# Mutating a minibinder against the heat shock regulator HspR

The target is HspR, a bacterial transcriptional regulator of the MerR family.

Target sequence: MKQTKKMLYPIGMVAKMFNISVSTIRLYENEGLIIPIKSQGQHRYFTPADIQRLECIRDLIEKKGLNFAGIRLMLSTIPCWDLKPCTSEDRLNCDAYYKSQVPCWMVENKGERCKNENCAECPVYQESAQCANIKVILKKYWRTPLDED

Starting binder sequence: MSELEKMKEEYVAAFRLVYGEENVKILDEIFEMVESGKSDEEVVKFILEKAEDEDLLPSMLVYLAALADGGLFEDEEFVEEVDRIKELAKKLRQ

This is the structural model for those sequences.
């Protein structure tokens, strides 16, 4: 079954949307905050979720005062094991699960479920576009024993 | 409303915000050319005449790719269609 279809936006259009340079968007990419979809011709495209992500990144930097390392650490808290999901065997061999302080898409040593994944299209990356609202994400995937009765 | 129609409306709205109403009229012409059965070559020639801005051309070619495919299926398939149309544009620019 195909996923929800998305229009893709070229980098020049995105830069104009935010009144920033193409260089600034590429800096965010190099710092691991955003993964554009790249064509064979090396052209960069962005999904609607990527537009939301850019809004979030700029808010975190400009209004919340986070630096790139802070944003990466915040994104590393996303419960990728529930969003995907993956098995206990996958988690046993996955640095993203056990020790990483960067987003899972920046982790080199991943479990078999994610090893060959196109992270730009992965639900973990796509849903993390709401990074300014971590509590919403955690509530969506959090289960507490007190709520089970 | 179909997923294709919703997707096109979202793109046109974003395009209007970035490039203005005058350039949206060009997207309307692209749509009419495709609906009338014009070839990709004919439509790309039209786009090359109209796109004055270096980032306006890719934005219009993406719109053409979306119309030609009848919708987006996988991001990878769409990206390859955009690349195909961009290569056609390079050929015709000479």
């Amino acid at each position: 079954m195909k996923q929800t279809k998305k229009m893709l936006y070229p980098i020049g259009m995105v830069a104009k949307m935010f009144n920033i340079s193409v260089s600034t968007i590429r800096l965010y990419e190099n710092e691991g905050l955003i993964i554009p979809i790249k064509s064979q011709g090396q052209h960069r495209y962005f999904t609607p979720a990527d537009i939301q992500r850019l809004e979030c990144i700029r808010d975190l930097i400009e209004k919340k005062g986070l630096n790139f390392a802070g944003i990466r650490l915040m994104l590393s808290t996303i419960p990728c094991w529930d969003l995907k999901p993956c098995t206990s065997e996958d988690r046993l061999n996955c640095d993203a699960y056990y020790k990483s302080q960067v987003p899972c898409w920046m982790v080199e040593n991943k479990g078999e479920r994610c090893k060959n994944e196109n992270c730009a299209e992965c639900p973990v990356y796509q849903e993390s576009a709401q990074c300014a609202n971590i509590k919403v994400i955690l509530k969506k995937y959090w289960r507490t024993p007190l709520d089970e009765d | 409303m179909s997923e294709l129609e919703k997707m096109k409306e979202e793109y046109v709205a974003a395009f209007r915000l970035v490039y203005g109403e005058e350039n949206v009229k060009i997207l309307d012409e692209i749509f009419e050319m495709v609906e009338s059965g014009k070839s990709d070559e004919e439509v790309v020639k039209f786009i090359l005449e109209k796109a004055e801005d270096e980032d306006l051309l890719p934005s219009m070619l993406v719109y053409l790719a979306a119309l030609a495919d009848g919708g987006l299926f996988e991001d990878e398939e769409f990206v390859e269609e955009v690349d195909r149309i961009k290569e056609l544009a390079k050929k015709l620019r000479q």

All structures and outcomes here are computed predictions, and none comes from an experiment.

## Y19->V + D75->Y + V79->L

Q: How does the starting binder fare with Y19->V + D75->Y + V79->L?

A: It is far less likely to bind, by the model, and remains unchanged as the current lead. Originally, binder Y19 in helix 1 rests against target M13 and K16. In helix 5, D75 forms a salt bridge with target K6, though it also lies near the like-charged target E121, and V79 touches target S39. The candidate has no reliable bound structure, so its contacts are unknown. Giving up both an aromatic ring and a charge pair may be costly, but no single mutation can be blamed.

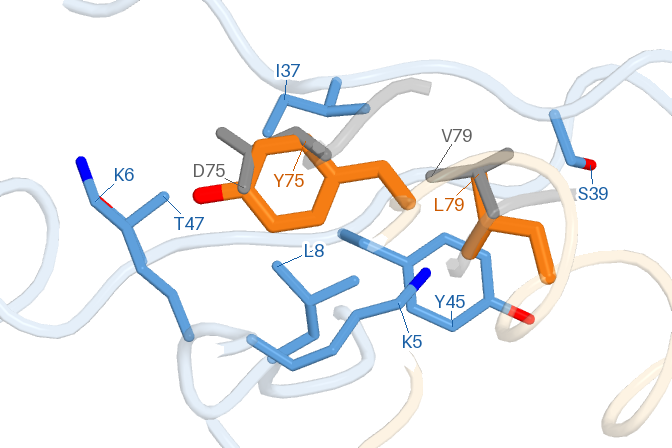
D75->Y and V79->L near target K5, K6, I37 and S39, with old side chains gray, new ones orange and target residues blue. Dashes in these pictures mark polar contacts in a single prediction; the text follows the consensus of the predictions, so the two can differ.

## F31->R + P58->E + K86->L

Q: What does F31->R + P58->E + K86->L do?

A: The combination is predicted to be beneficial and becomes the current lead. Binder position 31, in helix 2, makes no lasting target contact with either residue. In helix 4, E58 lies against target P10, as the proline did. In helix 5, K86 hydrogen-bonds to target Y45, whereas L86 packs against target H43. Meanwhile, binder F15 loses touch with target M13.

Leucine may suit this aromatic patch, and removing a proline may steady helix 4, but the three contributions cannot be separated.

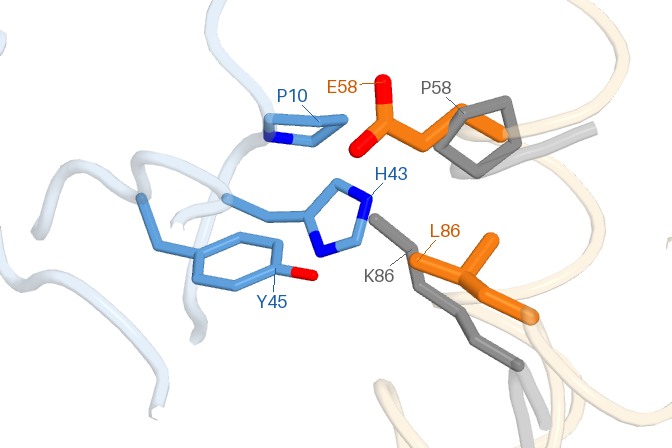
K86->L and P58->E with target P10, H43 and Y45.

## D55->S + S59->Y + V82->L

Q: How does D55->S + S59->Y + V82->L compare with the current lead?

A: It scores far below it and is dropped. In the lead's helix 4, D55 touches target G12 and forms a salt bridge with target K16, while S59 only grazes target P10 and M13. Binder V82 sits against target Y45. The model cannot place the candidate with confidence. Shortening one side chain while enlarging two others may spoil the fit, though the cause is unresolved.

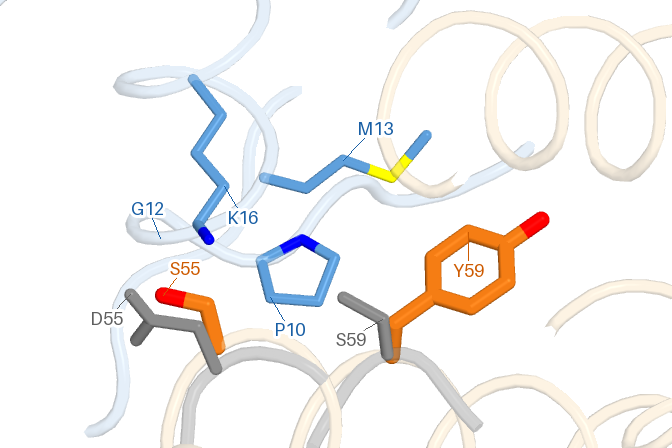
D55->S and S59->Y with target P10, G12, M13 and K16.

## S59->Y + E74->G + D83->E

Q: What is the effect of S59->Y + E74->G + D83->E?

A: This candidate is expected to be a weaker binder and is set aside. Unlike the serine, binder Y59 packs against target P10, G12 and M13 and hydrogen-bonds to the backbone of the last two. Loop position 74 only brushes the target's N-terminal stretch, before and after. Binder D83 hydrogen-bonds to target S39 and the G41 backbone, while the longer E83 keeps S39 and trades G41 for H43 and Y45.

Helix 1 gains some contacts, but binder Y19 loses target M13 and binder D55 loses target G12. Y59 may be crowding its neighbours out, a reminder that new hydrogen bonds need not improve a design.

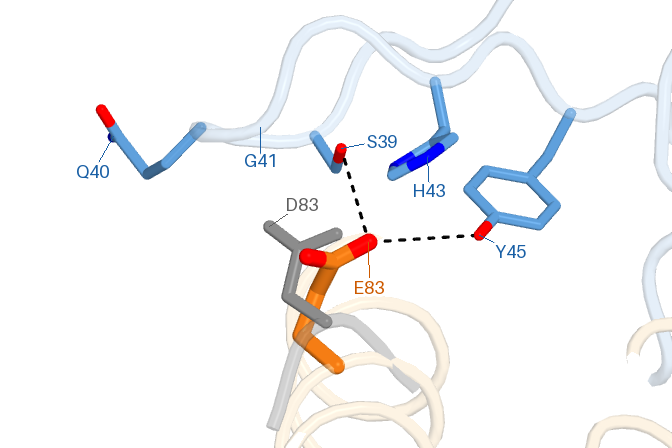
D83->E with target S39, G41, H43 and Y45.

## V18->A

Q: What happens with V18->A in helix 1?

A: The mutation is predicted to be neutral, and the lead keeps its valine. Binder V18 packs against target K16 and M17, which alanine only skims, along with M13. The salt bridge from binder D55 to target K16 also disappears. Binder A14, a turn away, settles against target Y9 and M17, which may make up for the lost packing.

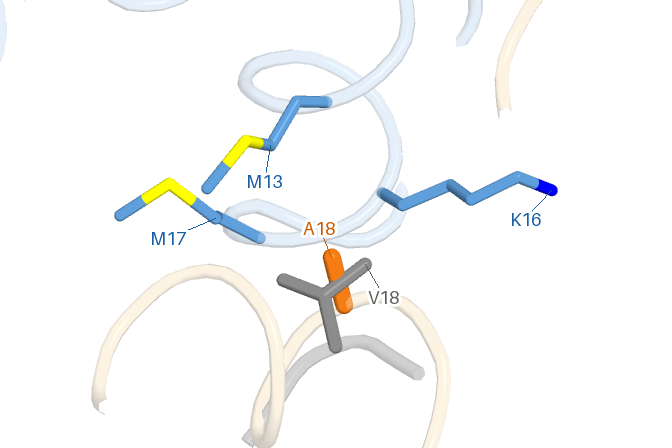
V18->A with target M13, K16 and M17.

## Y19->I + E58->L + E74->L

Q: Where does Y19->I + E58->L + E74->L leave the design?

A: It is predicted to bind much more weakly, so the current lead stands. In the lead, binder Y19 covers target M13 and K16, E58 meets target P10, and E74 lightly touches target T4. No dependable complex emerges for the candidate. Both valine and isoleucine at position 19 have now appeared in large losses. Short, branched side chains may be poor substitutes for the tyrosine ring, although neither is tested alone.

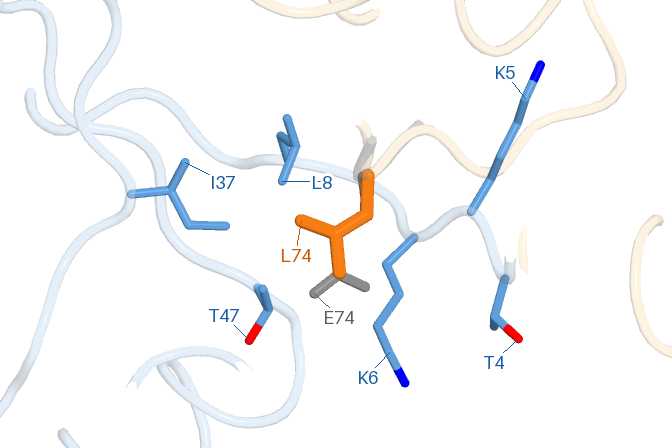
E74->L with target T4, K5, K6 and L8.

## D55->N

Q: How does the model judge D55->N?

A: It scores level with the current lead and is not adopted. Asparagine has nearly the shape of aspartate without the charge, so binder N55 still packs against target G12 and K16 but forms no salt bridge. Because this mutation comes alone, it suggests that the charge pair adds little, perhaps because water competes for it.

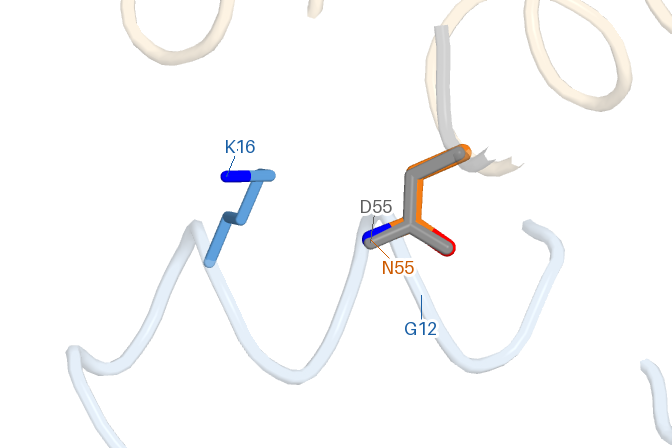
D55->N with target G12 and K16.

## D55->Q

Q: And what about D55->Q?

A: This too is predicted to be neutral, and D55 stays. Binder Q55 keeps the packing on target G12 and K16 and replaces the salt bridge with a hydrogen bond to K16. Elsewhere, binder M7 shifts from target K5 to target M7. Position 55 appears to accept a somewhat longer polar side chain.

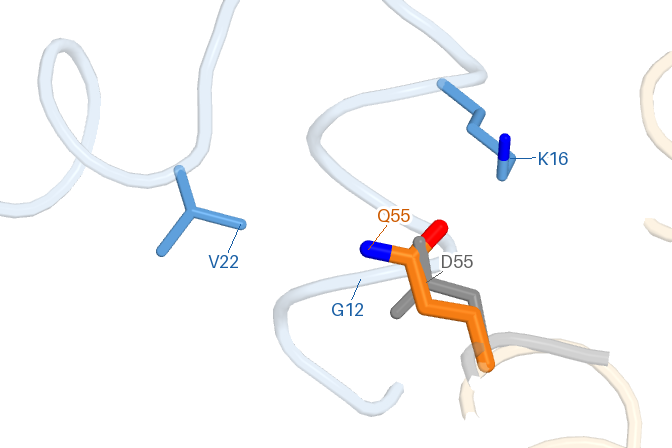
D55->Q with target G12, K16 and V22.

## A14->F + S59->M + F73->L

Q: What comes of A14->F + S59->M + F73->L?

A: The trio is predicted to be strongly deleterious and is discarded. Binder A14 and S59 have only glancing contacts, whereas F14 packs against target Y9 and M17, and M59 against target P10 and M13. In the loop, F73 brushes target K6 and M7, and L73 brushes target K5.

However, binder Y19 loses target M13 and binder V62 loses target P10. Added bulk at 14 or 59 may prop the surfaces apart. That would fit the losses with Y59, though every such candidate carries other mutations.

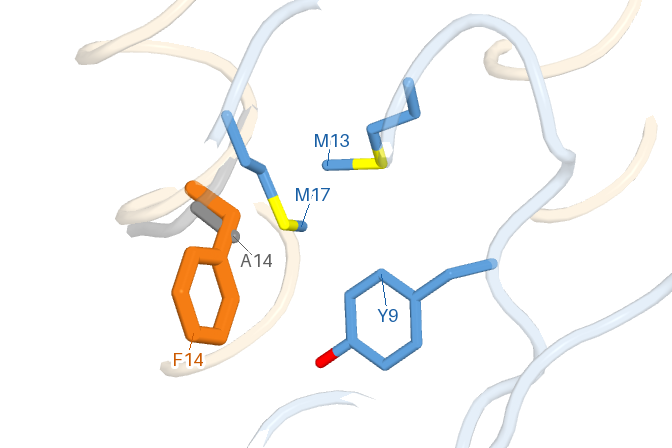
A14->F with target Y9, M13 and M17.

## M7->Y + E74->H + F78->W

Q: How does M7->Y + E74->H + F78->W turn out?

A: The candidate is about as likely to bind as the current lead, by the model, and does not replace it. Binder M7, in helix 1, touches target K5 and K6, and Y7 extends this to target M7 and P48. H74 packs against target Q3, where E74 only grazed T4. In helix 5, W78 keeps the contact of F78 with target L8 and adds target M7. There seems to be room for larger rings here, but the extra packing brings no net gain.

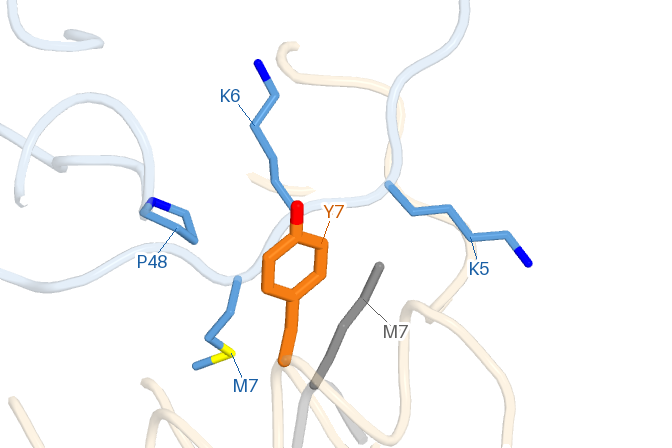
M7->Y with target K5, K6, M7 and P48.

## L72->F

Q: What does the loop mutation L72->F change?

A: Predicted binding is essentially unchanged, and L72 is retained. The leucine skims target K5, and the phenylalanine skims target Q3, T4 and K5. Binder D75 gains a salt bridge with target K6. The ring finds no snug site along this polar stretch, which may be why it offers no advantage.

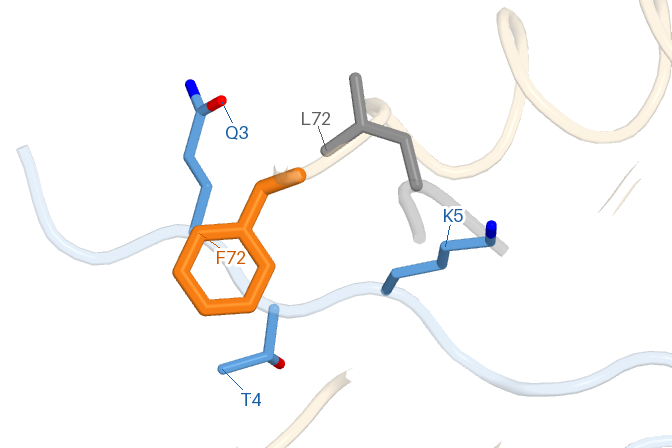
L72->F with target Q3, T4 and K5.

## G71->L

Q: How does G71->L, next door, perform?

A: It scores about the same as the current lead and is not carried forward. Binder G71 has a faint contact with target K5, and L71 has no persistent one. Binder F15 regains target M13. The loop evidently tolerates a side chain here, but the leucine gives the target nothing to pack against.

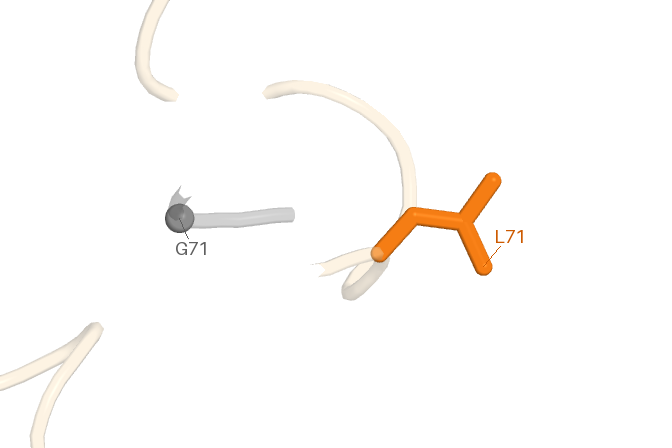
G71->L, with the old binder superimposed on the new pose and no target residue near enough to show.

## F73->L

Q: What does F73->L do by itself?

A: It is predicted to bind more tightly and becomes the current lead. Binder F73 only brushes target K6 and M7, while L73 hydrogen-bonds to target K6 through its own backbone. Binder L4 now packs against target K6, and binder M7 moves from target K5 and K6 to target T4 and M7.

Since the new bond does not use the side chain, the smaller leucine probably helps indirectly, letting the loop and the target's N-terminal stretch settle together. The earlier loss with A14->F + S59->M + F73->L therefore more likely stems from the other two mutations.

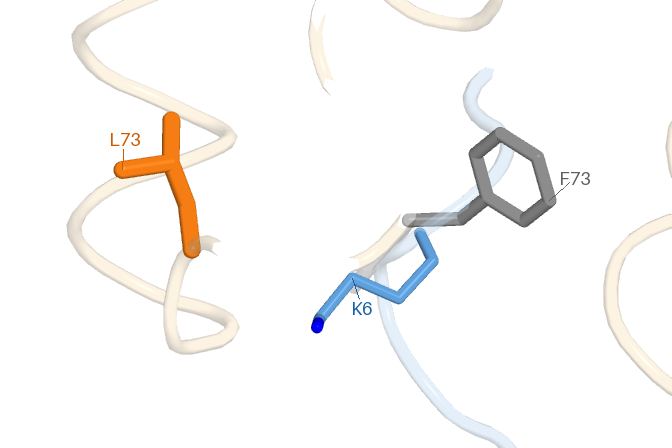
F73->L with target K6, the old binder superimposed on the new pose.

## L4->F + E10->I + D55->E

Q: What is the outcome of L4->F + E10->I + D55->E?

A: The set is predicted to be neutral, leaving the current lead in place. In helix 1, binder F4 spreads over target K5, K6 and M7, where L4 touches only K6. Position 10 grazes target Y9 either way. E55 preserves the G12 contact and K16 salt bridge of D55 and also packs against that lysine.

The backbone bond of binder L73 moves from target K6 to K5. Binder D69 gains a salt bridge with target K5, while binder D75 loses its hydrogen bond to target T4. These exchanges may roughly cancel.

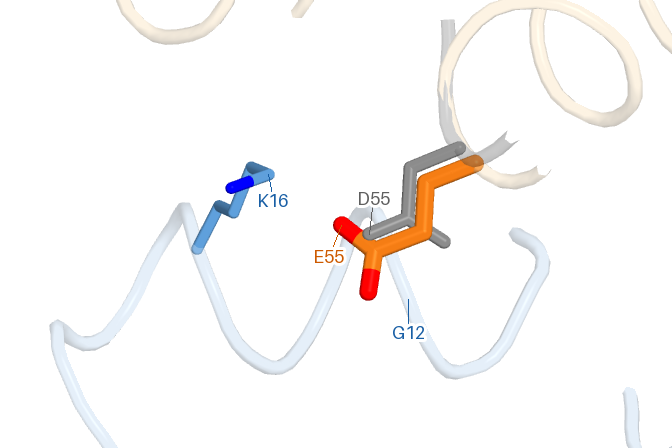
D55->E with target G12 and K16.

## Y11->V + V18->G + E58->Q

Q: How does Y11->V + V18->G + E58->Q fare?

A: It is expected to be a far weaker binder and is not kept. In the lead, binder Y11 lies across target M7, Y9 and M13, V18 packs against target K16 and M17, and E58 only skims target P10. The model finds no trustworthy arrangement for the candidate. Valine cannot cover as much surface as tyrosine, and glycine tends to destabilize helices, so either may contribute.

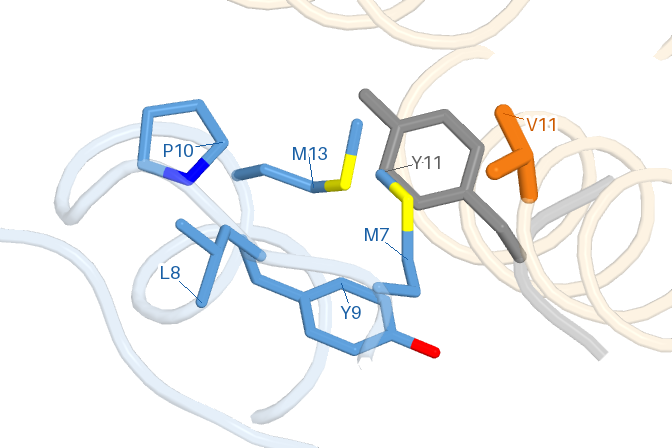
Y11->V with target M7, Y9, P10 and M13.

## The resulting design

The best design carries F31->R + P58->E + K86->L and F73->L. It scores far above the starting binder, and its interface is predicted with confidence.

Final binder sequence: MSELEKMKEEYVAAFRLVYGEENVKILDEIREMVESGKSDEEVVKFILEKAEDEDLLESMLVYLAALADGGLLEDEEFVEEVDRILELAKKLRQ

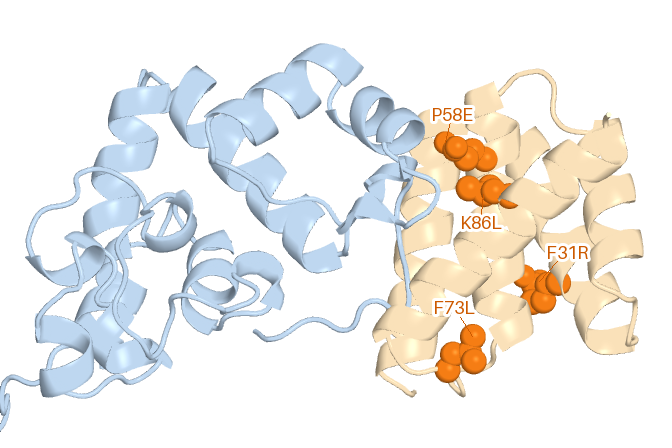
The final complex, with the target pale blue, the binder pale orange and the side chains that differ from the start as orange spheres.

## What HspR wants from a binder

The predictions favor a largely hydrophobic helix 1 against target M7, Y9, M13, K16 and M17. Binder Y11 and Y19 seem best left aromatic, supported by M7, F15, a small A14 and valine or alanine at 18. In helix 4, they favor V62 against target L8 and P10, a small residue at 59, and an acid or amide at 55 beside target K16.

In helix 5, nonpolar F78, V79, V82 and L86 cover target L8, I37, H43 and Y45, while D83 hydrogen-bonds to target S39, G41 and Y45. The target's T4 to K6 stretch takes hydrogen bonds from binder D75 and the loop backbone, with leucine preferred over phenylalanine at 73, the only gain traced to a single mutation.

The predictions argue against shrinking Y11 or Y19, enlarging A14 or S59, and replacing E58 with leucine or glutamine, though each warning rests on combined mutations. Extra bulk at 4, 7, 71, 72 or 78 is tolerated but brings no predicted gain in binding.